Side-chain replacements in a nanobody against a polyketide cyclase

The target is a polyketide cyclase from unclassified Bacillota: MKYICESWIDCDRDTVIKLYTDFSLYSRWQPNFASVERFAGEDFQPGFHGVLNFHGDNKVRMEMFVEENHLPDHISCVYQVADVWNRCIDNFEEVDGRTHWLMDVEFRFKEDMTVHGELFQQATQKGMDMFRDFVMESLESPR

The starting nanobody, numbered sequentially along its chain, is: DVQLVESGGGLVQPGGSLRLSCAASESISSFYIMAWYRQGPGEQRELVAVIFLVGNTFYADSVKGRFTISRDNAKNMVYLLMSNLRPEDTAVYYCNRNPNGPWGQGTQVTVSS

Co-folded model of the target and the binder:
């Protein structure tokens, strides 16, 4: 299952990337984000291996790996939970002081999930919209 | 295989509320999605609500603003809170992580004056 999602953020690319690549900020825009456990590598650098914990009391554990980092142009990350493999390639372009964010998404499932393909794309877009809204709030609020 | 058992259905008047439950035989904390489906008389099974692993939710347009899906991974439970029920909500309701089955027995919801 593959698709592309896009977002425009009324913020310079360097600020967007700084906010996007900071795990300490994840609880402010990722619903139900609880913590990150670090096993190898540096945050958002090739060779990183960690676990993102969601639903603190529900104990959801998602493995995260960084494949490549060519920021500010793009970064490639892989996420795994159970039999689900997900790669997201985030592409960033600055146009007239705004950021164009394009995400190339691939999912690999054990089950055939193609009937839900549009839902997965909508879920990705909603996540991008929440990050955009967080960026805009951060620019307007000192804290 | 994971066993999923639906409950909480019943007969309710229009405008009423019900809470459906889905009990799993094993941990749901690794299920990327959990969903509620329904099948009305002579109809195909349709998606009603979805909850993703990280908690984001989606609803069919026909139930948006009236139904709420939630999950409790610690109890291995998924819920569907149904409010302001209408006659067209009459169906057998099923929970599943796999859109292709297998399907449980479901739980009957009947909305009738």
């Amino acid at each position: 299952m593959k698709y592309i999602c896009e977002s425009w953020i009324d913020c310079d690319r360097d600020t967007v990337i700084k906010l996007y690549t900071d795990f300490s900020l994840y609880s402010r825009w990722q619903p139900n984000f609880a913590s990150v456990e670090r096993f190898a590598g540096e945050d958002f650098q090739p060779g990183f291996h960690g676990v993102l914990n969601f639903h603190g009391d529900n104990k959801v554990r998602m493995e995260m790996f960084v494949e490549e980092n060519h920021l500010p142009d793009h970064i490639s990350c892989v996420y795994q939970v159970a039999d689900v493999w997900n790669r997201c390639i985030d592409n960033f372009e600055e146009v007239d002081g705004r950021t164009h964010w394009l995400m190339d998404v691939e999912f690999r499932f054990k089950e055939d999930m193609t009937v839900h393909g549009e839902l997965f794309q909508q879920a990705t877009q909603k996540g991008m919209d929440m990050f955009r809204d967080f960026v805009m709030e951060s620019l307007e609020s000192p804290r | 295989d994971v066993q999923l058992v639906e409950s909480g259905g019943g007969l309710v008047q229009p405008g009423g509320s019900l809470r459906l439950s889905c009990a799993a035989s094993e941990s749901i904390s690794s299920f990327y999605i959990m969903a509620w489906y329904r099948q009305g008389p002579g109809e195909q099974r349709e998606l009603v609500a979805v909850i993703f692993l990280v908690g984001n939710t989606f609803y069919a347009d026909s139930v948006k603003g009236r139904f709420t899906i939630s999950r409790d991974n610690a109890k291995n439970m998924v819920y569907l809170l149904m409010s302001n029920l209408r006659p067209e909500d009459t169906a057998v309701y099923y929970c599943n992580r796999n859109p292709n089955g297998p399907w449980g027995q479901g739980t009957q919801v009947t909305v009738s004056s």

All structures and binding effects described here are computed predictions, and none has been measured.

The first variant combines F52V and G55T in the binder's CDR2. F52 rests against target F120 and A123, while G55 has no steady partner. After these replacements, the binder is predicted to hold the target more loosely than the starting design does. V52 keeps F120 but loses A123, and T55 meets target P31. Valine's shorter reach may be responsible, though this pairing cannot separate the two effects. The start remains the working design.

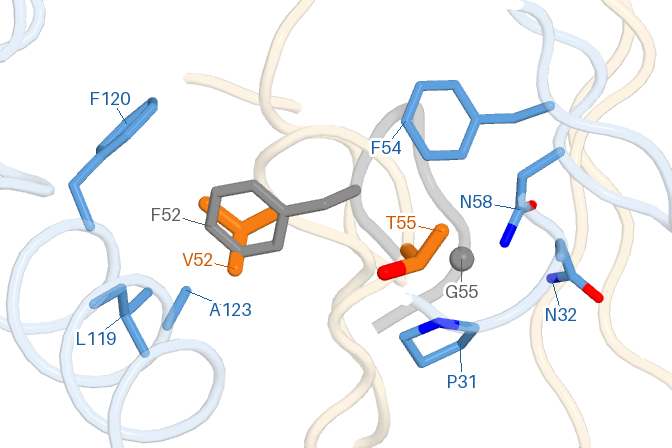
F52V and G55T near target P31, F120 and A123, with old side chains in gray, new ones in orange and target residues in blue. The close-ups each come from a single predicted structure, whose polar contacts are dashed; the description keeps to bonds found in a majority of the models.

S29T adds a methyl group to a CDR1 serine that makes no lasting target contact. Owing to this replacement, the modelled complex strengthens, and T29 enters the working design. The threonine only grazes target A82, and binder L47 loses touch with target L119, so the contacts do not explain the gain.

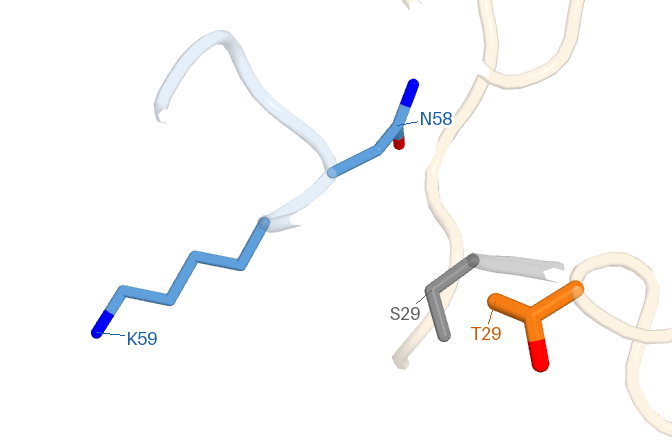
S29T beside target N58 and K59.

F52M puts a flexible chain in place of the ring, which in the working design lies against target L119, F120 and A123. The prediction: essentially no change in binding. M52 retains F120 and A123, suggesting that a long nonpolar side chain can stand in for phenylalanine on this helix. The working design keeps F52.

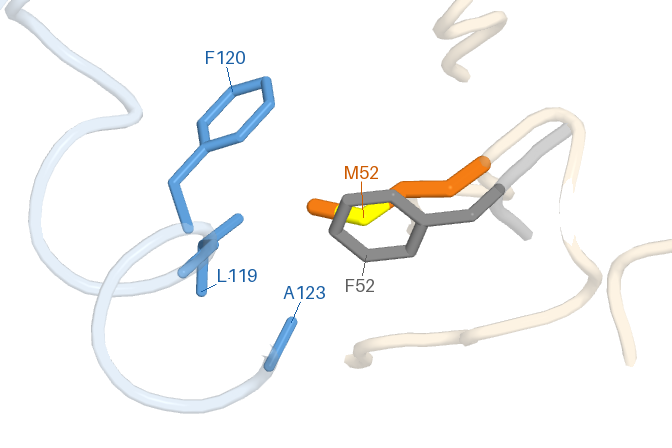
F52M with target L119, F120 and A123.

The next variant pairs F31W in CDR1 with V54L in CDR2. Binder F31 has no steady contact, while V54 touches target F54 and makes a backbone hydrogen bond to target N32. After both replacements, the binder is expected to grip more tightly than the working design, and both are carried forward. W31 still has no steady partner. L54 gives up the N32 bond but touches target V60 as well as F54, and binder Y32 gains target F109. Fuller hydrophobic contact by leucine is a plausible cause, but neither replacement is tested alone.

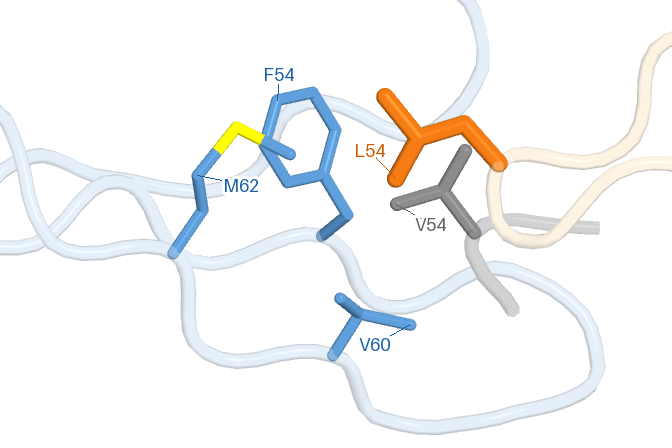
V54L with target F54, V60 and M62.

F52Y adds a hydroxyl to the ring that sits against target L119, F120 and A123. With this addition, the predicted complex weakens greatly. Y52 hydrogen-bonds to the backbone of L119 but loses F120. Accommodating the hydroxyl probably shifts the ring, at a cost the new bond does not repay.

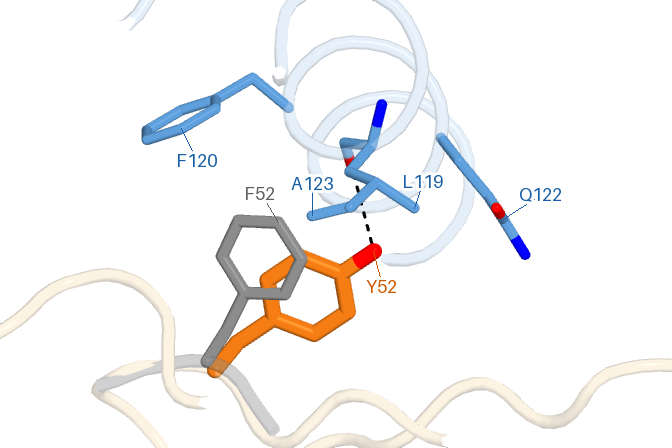
F52Y with target L119, F120, Q122 and A123.

F52V, now on its own, shortens the side chain facing those same target residues, L119, F120 and A123. The computed result: a much worse binder. V52 makes no steady contact, and binder I33 also loses target L119. Valine seems too short to reach the helix reliably.

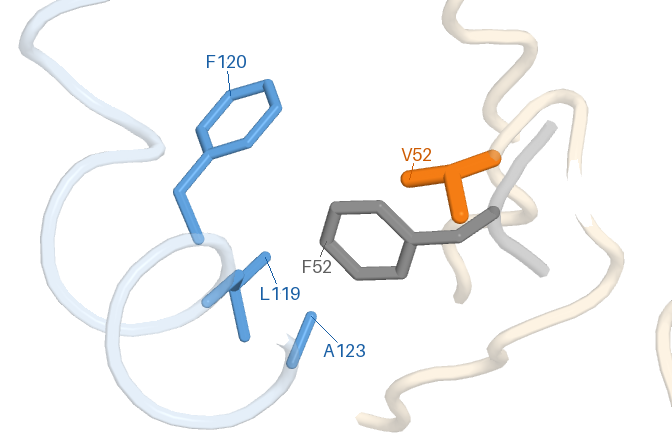
F52V with target L119, F120 and A123.

N56I replaces a CDR2 asparagine that only brushes target A123 and K126. After this replacement, the binder is predicted to hold on more tightly, and I56 joins the working design. Isoleucine settles against both residues, probably because it suits the alanine methyl and the aliphatic stem of the lysine better than an amide does. Backbone hydrogen bonds also appear from binder L53, L54 and A74 to target H55, N32 and N58, respectively, and may contribute.

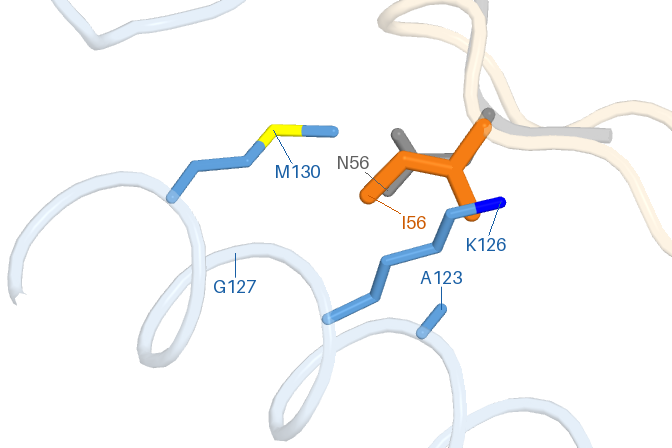
N56I with target A123, K126, G127 and M130.

L53P alters a CDR2 leucine that lies against target V60 and V81 and makes a backbone hydrogen bond to target H55. Owing to the proline, the modelled complex weakens sharply. P53 loses all of these contacts, forming a backbone bond to target N58 instead. Proline lacks both leucine's reach and an amide hydrogen, so it probably uncovers the valines and disturbs the loop together.

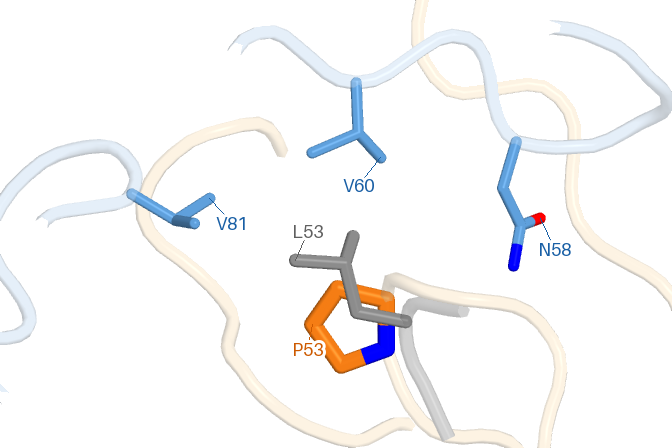
L53P with target N58, V60 and V81.

F58M changes the binder's CDR2 phenylalanine that covers target L119, Q122 and A123. The modelled outcome: binding much as before. M58 keeps those partners and reaches target K126 too, so nonpolar bulk appears to matter more here than aromaticity. F58 stays in the working design.

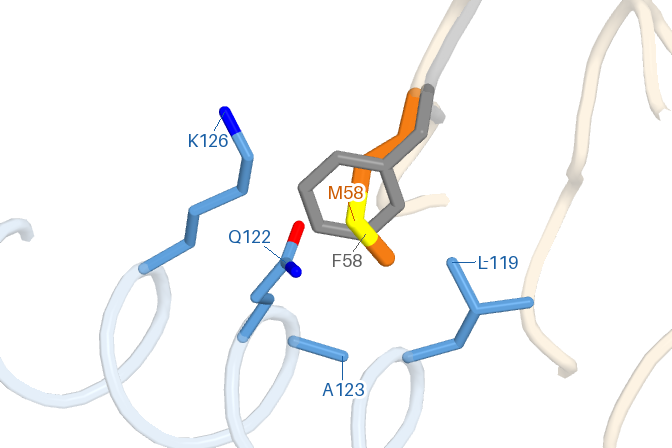
F58M with target L119, Q122, A123 and K126.

F52I offers a branched aliphatic side chain where the ring meets target L119, F120 and A123. After this replacement, the predicted hold is far looser than the working design's. I52 keeps L119 and F120 but misses A123, and binder L53 and L54 lose their backbone bonds to the target. Hydrophobicity alone seems insufficient; branching next to the backbone, as in valine, may fit poorly here.

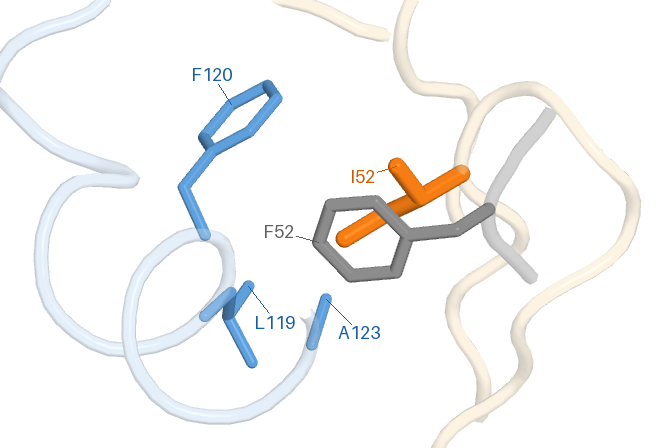
F52I with target L119, F120 and A123.

In CDR3, R97L replaces an arginine that forms a salt bridge with target E111 and a backbone hydrogen bond to target H116. With leucine there, the computed complex becomes much weaker. The backbone bond survives, but the salt bridge goes, and binder N98 loses its hydrogen bonds to target E111 and D112 and its contact with M113. The charge pair probably helps position CDR3 along this acidic loop.

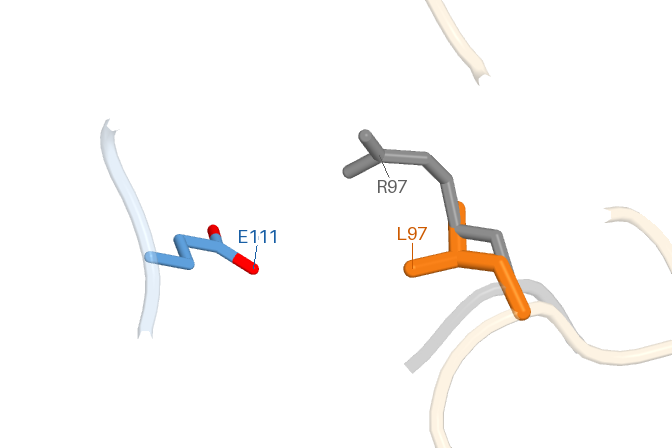
R97L with target E111.

L53S puts a small polar residue in place of the leucine that contacts target V60 and V81 and bonds to H55. The prediction: a worse binder. S53 only skims target N58 and V60, and the H55 bond is gone. Serine presumably offers too little nonpolar surface to cover the valines.

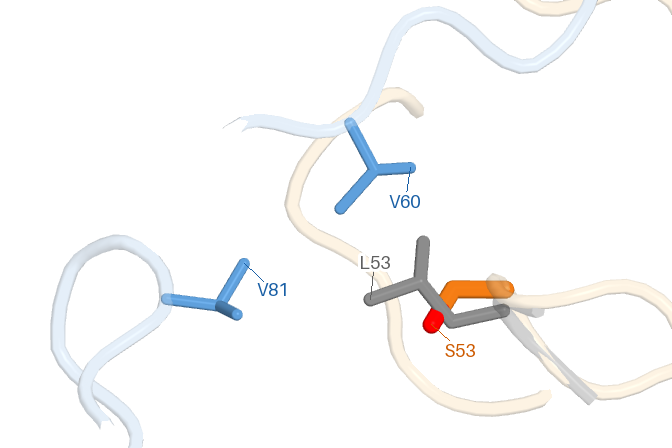
L53S with target V60 and V81.

F52D brings a carboxylate to the ring's place against target L119, F120 and A123. After this replacement, the binder is expected to hold on far more loosely. D52 finds no steady partner, and binder L53 and L54 again lose their backbone bonds. A short, charged side chain is likely to prefer water to this nonpolar surface.

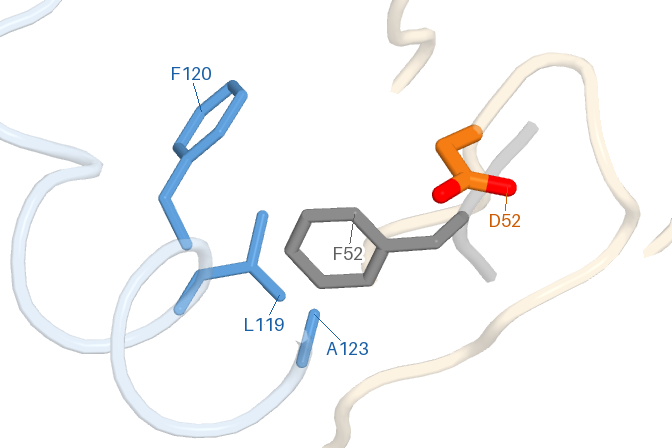
F52D with target L119, F120 and A123.

F52R tries a long, positively charged side chain where phenylalanine touches target L119, F120 and A123. Owing to the arginine, the complex is predicted to weaken severely. The model gives no reliable arrangement, so there are no new contacts to interpret. The cost of burying a charge is a reasonable guess at the cause.

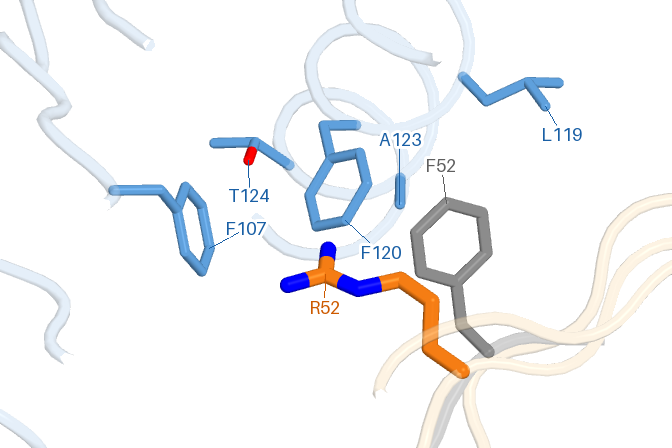
F52R with target F107, L119, F120, A123 and T124.

Another variant combines L53H and N98D. Binder L53 contacts target H55, V60 and V81, while N98 hydrogen-bonds to target E111 and the D112 backbone and leans on M113. The computed outcome: a far worse binder. H53 makes only glancing contact with target N58, V60, M62 and V81, and D98 has no steady partner. Histidine may be too polar for the valines, and the acidic loop may repel aspartate, but the loss cannot be divided between them.

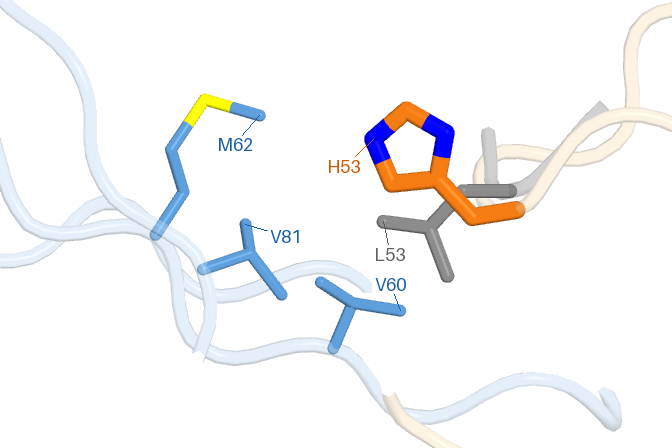
L53H with target V60, M62 and V81.

T29S restores the original CDR1 serine, replacing a threonine in light contact with target N58, K59, V60 and V81. After the reversal, the binder is predicted to hold on about as tightly as the working design, which keeps T29. S29 just brushes V81. The earlier advantage of threonine does not show in this background, and the contacts give no clear reason.

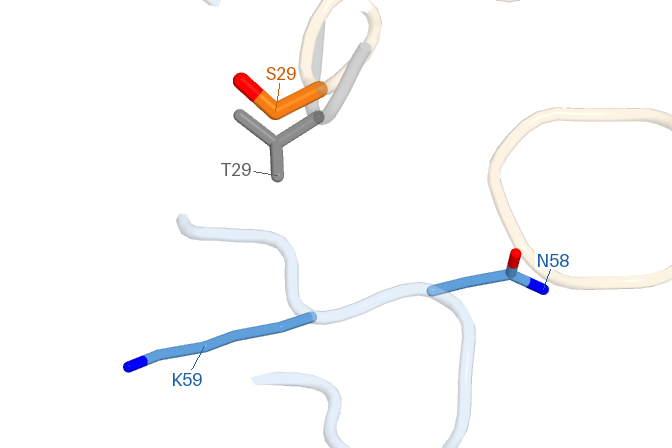
T29S beside target N58 and K59.

The best design overall carries S29T, F31W, V54L and N56I. It is predicted to bind far better than the start, with a confidently modelled interface.

Its sequence is: DVQLVESGGGLVQPGGSLRLSCAASESITSWYIMAWYRQGPGEQRELVAVIFLLGITFYADSVKGRFTISRDNAKNMVYLLMSNLRPEDTAVYYCNRNPNGPWGQGTQVTVSS

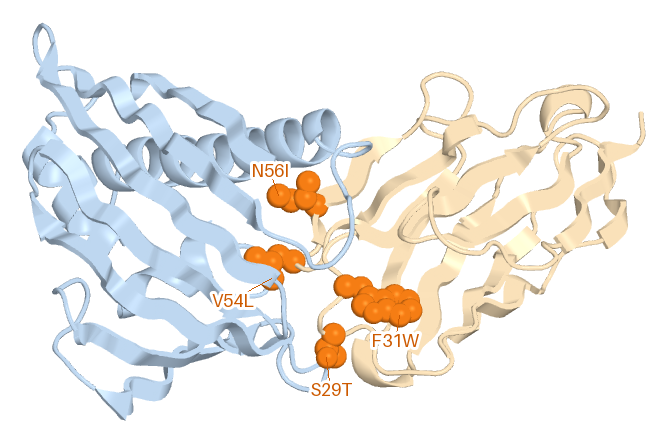
The final complex, with the target in pale blue, the binder in pale orange and the side chains that differ from the start as orange spheres.

The predictions favor a binder that presents a hydrophobic CDR2 to this target. Against the target helix bearing L119, F120 and A123, binder position 52 needs a long nonpolar side chain: phenylalanine, or about equally methionine. Along the same helix, position 56 does better with isoleucine than asparagine, and position 58 accepts phenylalanine or methionine. Over the target's strands, leucine is favored at binder position 53, facing V60 and V81. Leucine at 54 meets target F54 and M62, though its predicted benefit is seen only together with binder W31. Binder Y32, I33, V50 and P99 extend the nonpolar contact, and framework N73 and A74 make backbone bonds to target N58, but none of these is varied.

At the target's acidic loop, the predictions favor polar partners: binder R97 for the salt bridge to E111, and probably N98 for its hydrogen bonds. They argue against charged residues, tyrosine, valine or isoleucine at binder position 52, against proline or serine at 53, and against leucine at 97. Histidine at 53 and aspartate at 98 are disfavored at least in combination.